Client: My target is deoxynucleoside kinase-like isoform X1 from Paramacrobiotus metropolitanus: MSPPIVIIEGNIGCGKSNLLQYLKTDSRIQVFEEPIELWTTKDNKNLLELMYKEPQLYSFDFQNLVMESMMTQRQRPESGKVVVFERSIFSARYVFAENLYHNKMLTNQEHEQLNQQFKENVLQHHPVNLIIYMRVDVETLQNRIARRGRKEEASVTKTYIEQLNHLYDNWLLRKHFPAPCPISTVDATMVSGNLYPYVKEKVLRAIL

My starting nanobody is: EVQLVESGGGLVQAGGSLRLSCVASGIDSGLDFMAWYRQPPGNERDWVATIWGERLLYADSVKGRFTVSRDNAKNTLYLQMNSLEPEDTATYYCWDEIEEIWGQGTLVTVSS

Structure prediction before any mutation:
């Protein structure tokens, strides 16, 4: 019997990392984070950095790596737990690759090849029980990204963050693309003492 | 060639019912990743309902009134619409996520 799967979605800088650390403290929860180390080291390349610096040259290779690595990493969710994914092939397709295509950082052929791979991965993907959309306003996102100091994000612009926020809203609020499961939207602009316990309660209730 | 063909639209009085069909041709796999959308006159396409594997999902505006079902033997997706309201007036489209194609649409007009 497959374990219940919950996906945490949100824009760059929305606070997923701190939430995931909180969730890991509960032994009933298994967390698969984005495999950032792989994206920054595979074949002795930092493809995340290259993609941000030269998106016309590296976006296709980076998006392939993202989708492949997420599917490989997440093949065997642990039975007896609630399994949490940091983002997904769905956000890779509907938000990040879609944005790159709209900005002409992917050719028509590259976009179509990524879409074909996505379709194959949808057929193989474990059933998903819930998506939690951690929604944060753009100004707060920019401040959080600046304080985080990840060197690969040094060139992330307000415009880029706005575009991703719009695409997330189009997918998860306006349903421009279908979602694979129910969506729970959480206002994560203000981190209060109740935010993380509230989100954990939603994660654990996905069992039901 | 893969095609989606909607039918069953028409004029109906408020409170009435209609059943829409979406026949998929050229697809041998099941109807596992499909959706219904609608486009009211002069407006953008709105999501109505989704089949995603075994899961059925509905927009709040139609929950309890509309039901999605499928008949894989006939390669047909259905939308049963009950308790229709004038705001349900739209062209209804089916969408296949795997093939990324739309049907041509079928017009539903709900009169008061």
């Amino acid at each position: 019997m497959s374990p219940p799967i919950v996906i945490i979605e949100g824009n760059i800088g929305c606070g997923k990392s701190n939430l995931l650390q909180y969730l890991k403290t509960d032994s009933r929860i298994q967390v698969f984070e984005e495999p950032i180390e792989l994206w920054t080291t595979k074949d002795n390349k930092n493809l995340l950095e290259l993609m941000y610096k030269e998106p016309q040259l590296y976006s296709f290779d980076f998006q392939n790596l993202v989708m492949e690595s997420m599917m490989t990493q997440r093949q065997r969710p642990e039975s007896g737990k609630v399994v949490v994914f940091e983002r997904s092939i769905f956000s890779a397709r509907y938000v990040f690759a879609e944005n790159l295509y709209h900005n002409k950082m992917l050719t028509n052929q590259e976009h179509e090849q990524l879409n074909q791979q996505f379709k194959e991965n949808v057929l193989q993907h474990h059933p998903v029980n819930l998506i939690i959309y951690m929604r944060v306003d753009v100004e707060t996102l920019q401040n959080r990204i600046a304080r985080r100091g990840r060197k690969e994000e040094a060139s992330v612009t307000k415009t880029y963050i706005e575009q991703l926020n719009h695409l997330y809203d189009n997918w998860l609020l306006r349903k421009h693309f279908p979602a694979p499961c129910p969506i729970s939207t959480v206002d994560a602009t203000m981190v209060s003492g109740n935010l993380y316990p509230y989100v954990k309660e939603k994660v654990l209730r996905a069992i039901l | 060639e893969v095609q989606l063909v909607e039918s069953g639209g028409g004029l109906v009085q408020a409170g009435g019912s209609l059943r829409l069909s979406c026949v998929a041709s050229g697809i041998d796999s099941g109807l596992d990743f499909m959706a219904w959308y609608r486009q009211p006159p002069g407006n953008e396409r709105d999501w109505v309902a989704t089949i995603w594997g075994e899961r059925l999902l509905y927009a709040d505006s139609v929950k309890g009134r509309f039901t999605v079902s499928r008949d894989n033997a006939k390669n047909t997706l259905y939308l049963q619409m009950n308790s229709l309201e004038p705001e349900d007036t739209a062209t209804y489209y089916c969408w296949d996520e795997i093939e990324e194609i739309w049907g041509q649409g079928t017009l539903v007009t709900v009169s008061s």

Where do they meet?

Consultant: At a helical patch including target R93, K119, V122 and L123, and the neighbouring loops H125–N129 and K175–P182. Numbering runs sequentially along each chain, without an antibody scheme. Every structure and binding effect we discuss is computed rather than measured.

Client: Take S29Y+R55Q+E97I+I98P. Binder S29 has no steady contact, R55 hydrogen-bonds to target V128's backbone, E97 hydrogen-bonds to Y94, and I98 touches K119, V122 and L123. How would this variant fare?

Consultant: Likely better, by prediction, so it becomes the parent, the design to beat. The pose shifts: Y29 meets target K119 and L123, Q55 meets P127, I97 meets V122 and P180, and P98 keeps V122 and L123. Covering more nonpolar surface may help, though no replacement can be credited alone.

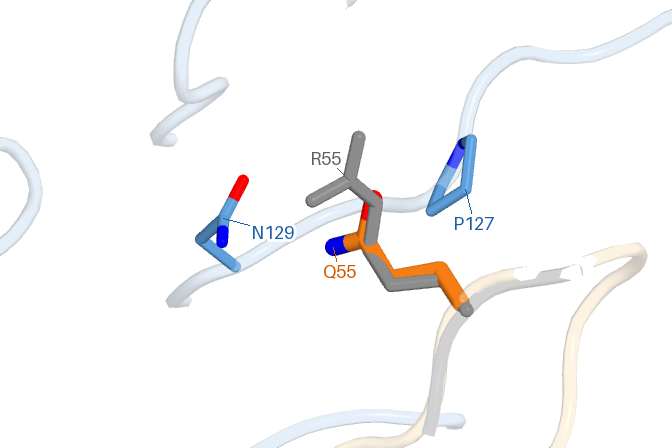
R55Q near target P127 and N129, with the earlier binder overlaid on the variant's pose; old side chains are gray, new ones orange and target residues blue. The close-ups each come from a single predicted structure, whose polar contacts are dashed; the discussion ignores those that don't recur across predictions.

Client: In the parent, Y29 touches target K119 and L123, F33 touches L123, T50 hydrogen-bonds to P180's backbone, and I97 touches V122 and P180. Does Y29H+F33L+T50R+I97A hold on differently?

Consultant: Not really; predicted binding is about the same, and the parent stays. R50 adds a hydrogen bond to target V128's backbone and L33 reaches P180, but H29 keeps only L123 and A97 loses steady contact. Gains and losses may cancel.

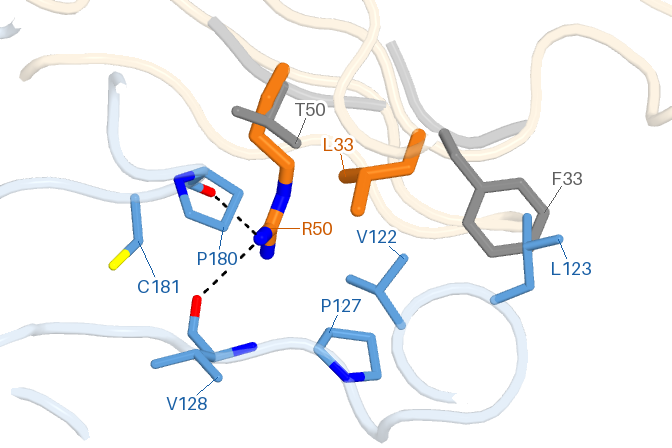
T50R and F33L near target V122, L123, V128 and P180.

Client: How should Y29H+L57F+P98R+E99F rank? Binder Y29 touches target K119 and L123, L57 grazes V128, N129, P180 and C181, P98 rests against V122 and L123, and E99 forms a salt bridge with K119.

Consultant: Far below the parent in predicted binding, with no reliable placement to read contacts from. Removing the acid beside target K119 while introducing a positive charge nearby is one possible cause.

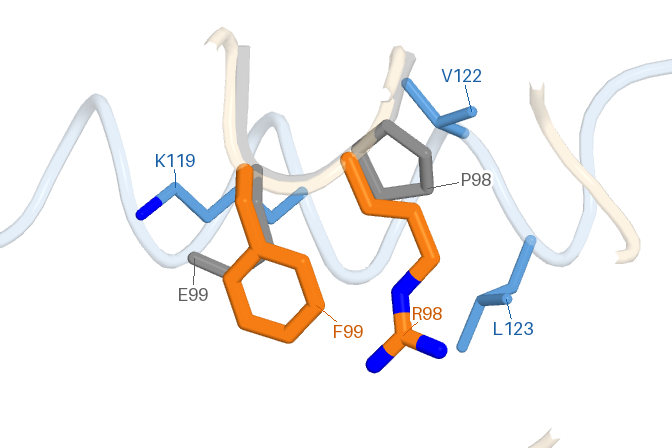
P98R and E99F near target K119, V122 and L123.

Client: What about T50N+Q55D+I97Y+P98D? Binder T50 bonds to target P180's backbone, Q55 touches P127, I97 touches V122 and P180, and P98 touches V122 and L123.

Consultant: It is predicted to fare far worse, and its docking is uncertain. Aspartate may be costly against target V122 and L123, which cannot compensate its charge, but the other replacements could also contribute.

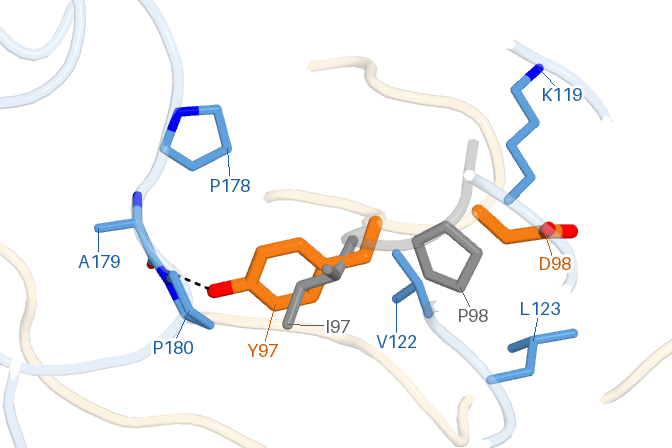
I97Y and P98D near target V122, L123 and P180.

Client: Does P98W alone change the hold? That proline lies against target V122 and L123.

Consultant: Yes, the binder is predicted to lose much of its hold, leaving no dependable pose. Tryptophan is largely nonpolar, so that quality is apparently not enough. Proline's compact shape, or its restraint on the CDR3 backbone, may be what suits this spot.

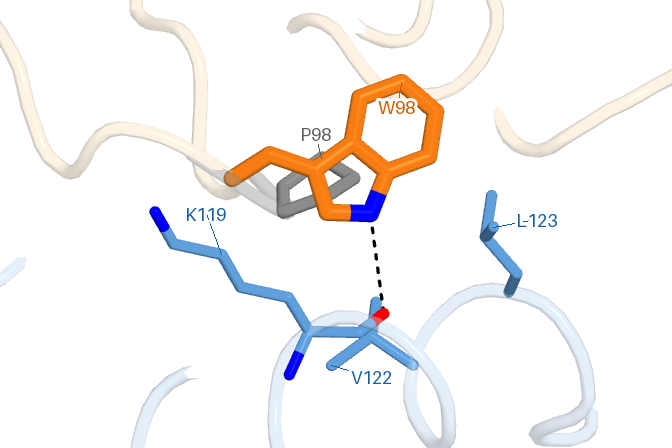
P98W near target K119, V122 and L123.

Client: Where does L57W rank? This CDR2 leucine only brushes target V128, N129, P180 and C181.

Consultant: Above the parent in predicted binding, and it is carried forward. The pose shifts, and W57 lies along target A179 through P182, hydrogen-bonding to C181's backbone. Its broad ring probably covers loop surface that leucine scarcely reaches.

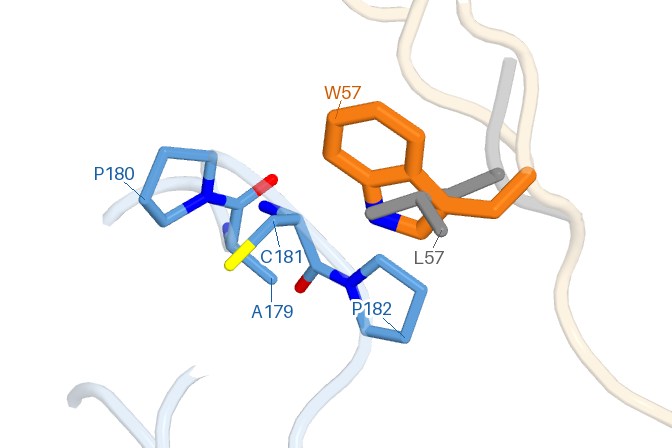
L57W near target A179, P180, C181 and P182, with the earlier binder overlaid on the variant's pose.

Client: How would D28T+G30R+F33N+E99D fare? Binder D28 and G30 have no steady contacts, F33 now touches target F90, V122 and P180, and E99 pairs with K119.

Consultant: Better, the prediction says, making this the new parent. T28 and R30 make no steady contact, N33 keeps only target V122, and D99 preserves the salt bridge. Framework Y37 regains P178 and a hydrogen bond to A179's backbone, both lost with L57W. That may help, but the contacts do not clearly explain the gain.

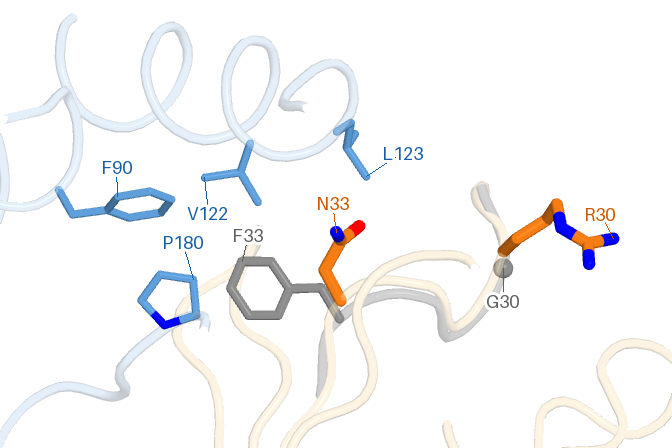
F33N and G30R near target F90, V122, L123 and P180.

Client: Does N33S+T50A+W52M+Q55T hold differently? Binder N33 touches target V122, T50 touches P180, and Q55 touches P127. W52 contacts F90, V122, P127 and P180 and hydrogen-bonds to H125's backbone.

Consultant: Yes, its predicted hold is far weaker. A50 and T55 keep their partners, but S33 hardly reaches target V122. M52 touches H125, P127 and P180 while losing F90, V122 and the hydrogen bond. Losing the ring that spans helix and loops is a plausible cause, though it is not isolated.

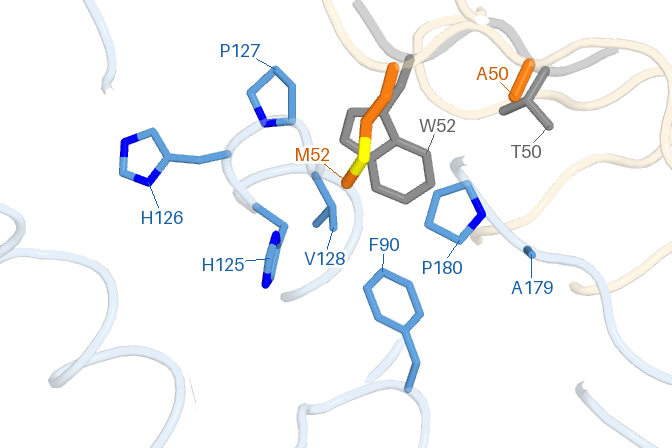
W52M and T50A near target F90, H125, P127 and P180.

Client: How does Y29H+T50I+P98T+E100N rank? Binder Y29 touches target K119 and L123, T50 touches P180, and P98 touches V122 and L123. E100 forms a salt bridge with R93 and touches F118.

Consultant: Far below the parent, by prediction. H29 loses target K119, I50 moves to C181, and T98 keeps proline's partners and adds K119. N100 meets F177 and P178 instead of R93, while Y37 loses its hydrogen bond to A179. Those lost polar contacts may outweigh a new salt bridge between binder D46 and target K175.

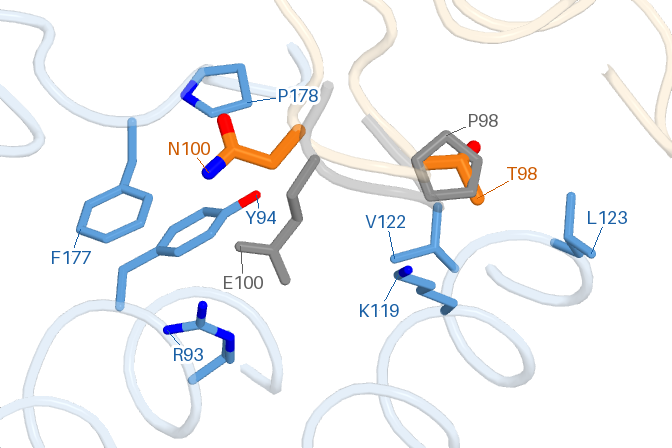
E100N and P98T near target R93, K119, V122, L123, F177 and P178.

Client: How would N33D+P98S+D99I+E100H do? Binder N33 touches target V122, P98 touches V122 and L123, and D99 and E100 pair with K119 and R93 respectively.

Consultant: Likely far worse: the prediction cannot place it with confidence. The proline and both acids go together, which could disturb CDR3's shape as well as its charge pairing.

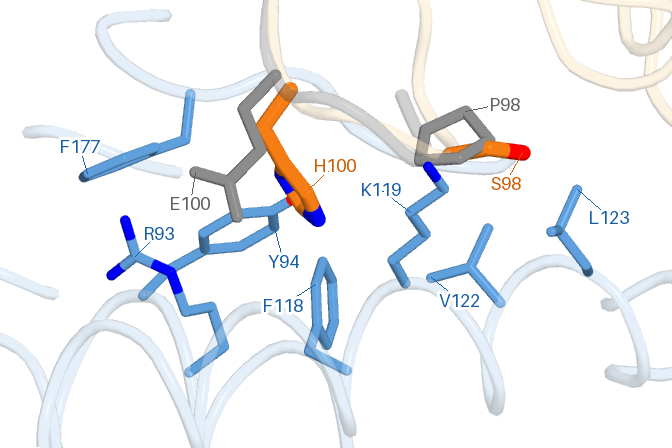
E100H and P98S near target R93, K119, V122 and L123, with the variant overlaid on the parent's pose.

Client: Would T50G+I97L+P98F+D99E change the hold? Binder T50 touches target P180, I97 now touches P178, P98 touches V122 and L123, and D99 pairs with K119.

Consultant: Yes, it is predicted to hold far less well, without a trustworthy pose. Glutamate at 99 paired with target K119 in earlier parents, so it seems a lesser suspect. Phenylalanine at 98 echoes P98W, though the other replacements may matter too.

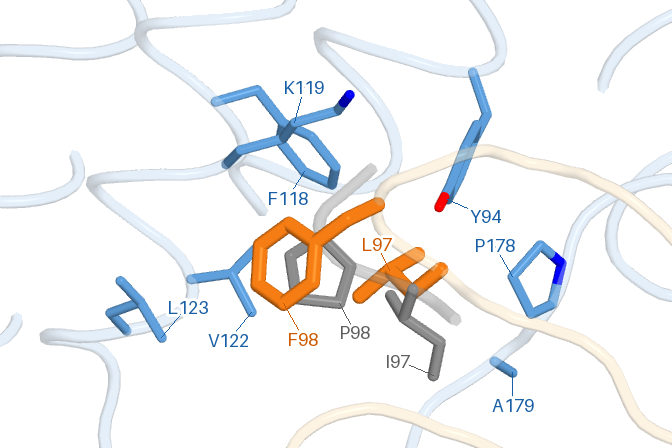
I97L and P98F near target V122, L123 and P178.

Client: Where would Y29W+N33Q+I97L+E100R stand? Binder Y29 touches target K119 and L123, N33 touches V122, I97 touches P178, and E100 pairs with R93.

Consultant: Far below the parent in predicted binding, with its position unresolved. R100 would bring a positive charge toward target R93, possibly turning attraction into repulsion. Larger side chains at 29 and 33 might also fit poorly.

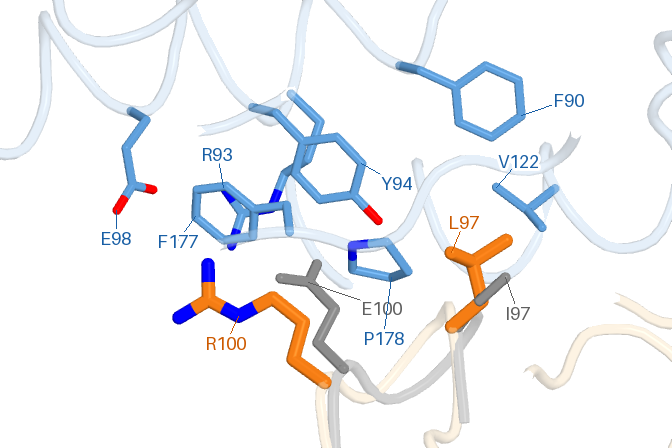
E100R and I97L near target R93, Y94, V122 and P178.

Client: How would D99S alone fare? The aspartate forms a salt bridge with target K119.

Consultant: Worse than the parent, according to the prediction. S99 has no steady contact, and binder E100 slips off target F118. Short, neutral serine cannot replace the charge pair, which suggests that the acid contributes.

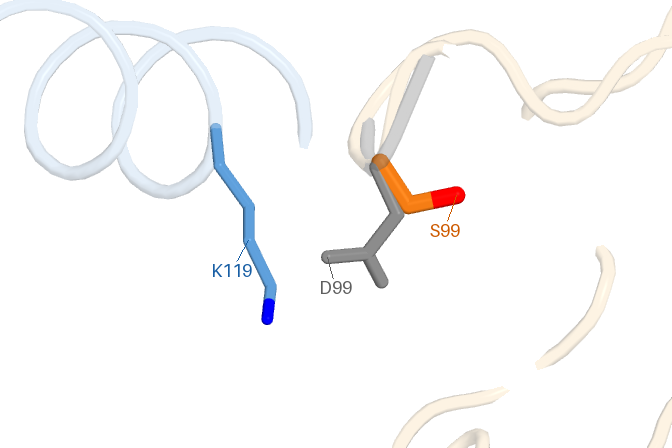
D99S beside target K119.

Client: Does W57L change the hold? In this parent the tryptophan lies against target V128, N129, C181 and P182.

Consultant: Yes, the predicted hold is far weaker. L57 retains only target C181, and a new contact there from binder W47 evidently does not compensate. Together with L57W, this suggests that tryptophan's reach across the loops matters.

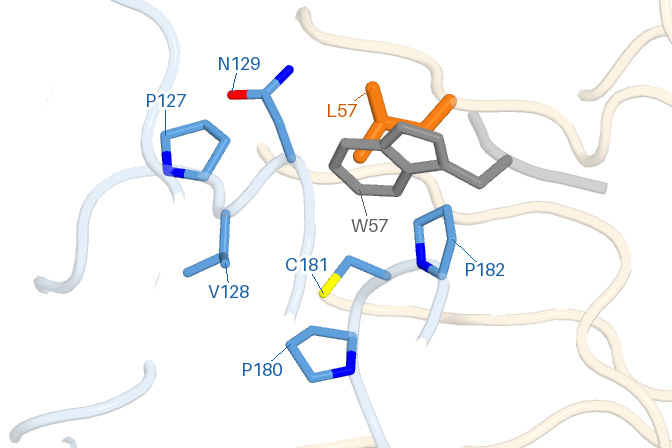
W57L near target V128, N129, C181 and P182.

Client: How should Y29A+N33T+D99Q+E100F rank? Binder Y29 touches target K119 and L123, N33 touches V122, and D99 and E100 pair with K119 and R93.

Consultant: Far below the parent in predicted binding, and no convincing pose emerges. Losing both salt bridges along with the tyrosine ring probably leaves the helical patch poorly held.

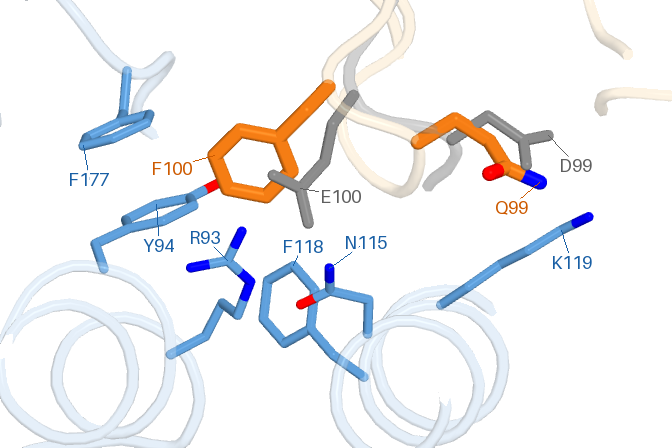
E100F and D99Q near target R93, F118 and K119.

Client: Which design is best overall?

Consultant: The one carrying D28T+S29Y+G30R+F33N+R55Q+L57W+E97I+I98P+E99D. Its predicted binding is far better than the starting nanobody's, with a confidently modelled interface.

Its sequence is: EVQLVESGGGLVQAGGSLRLSCVASGITYRLDNMAWYRQPPGNERDWVATIWGEQLWYADSVKGRFTVSRDNAKNTLYLQMNSLEPEDTATYYCWDIPDEIWGQGTLVTVSS

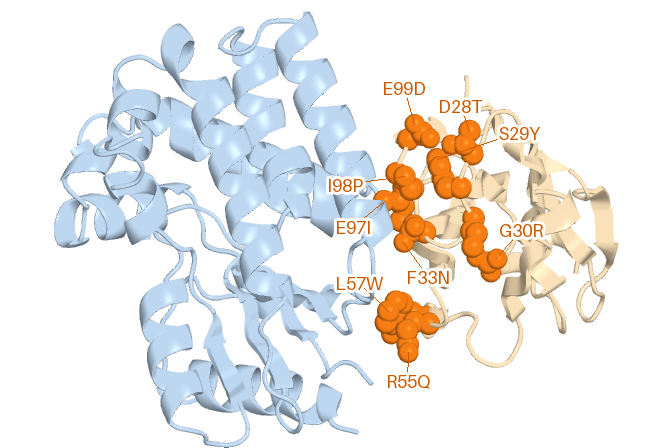
The whole final complex, with the target pale blue, the binder pale orange and side chains that differ from the start as orange spheres.

Client: What does this target want from a binder?

Consultant: The predictions favor tryptophan at binder 57 across target V128, N129, C181 and P182, compact proline at 98 against V122 and L123, and an acid at 99 facing K119. Single replacements support each of these.

With less certainty, since they changed only in combinations, they favor E100 opposite target R93, W52 between F90, V122 and the loops, and Y29 over K119 and L123. Binder Y37, W95 and I97 also gather around target P178, though Y37 and W95 were never varied.

The predictions argue against leucine at 57, bulky rings at 98 and loss of the acid at 99, and more tentatively against a charge at 98 or a neutral or positive residue at 100.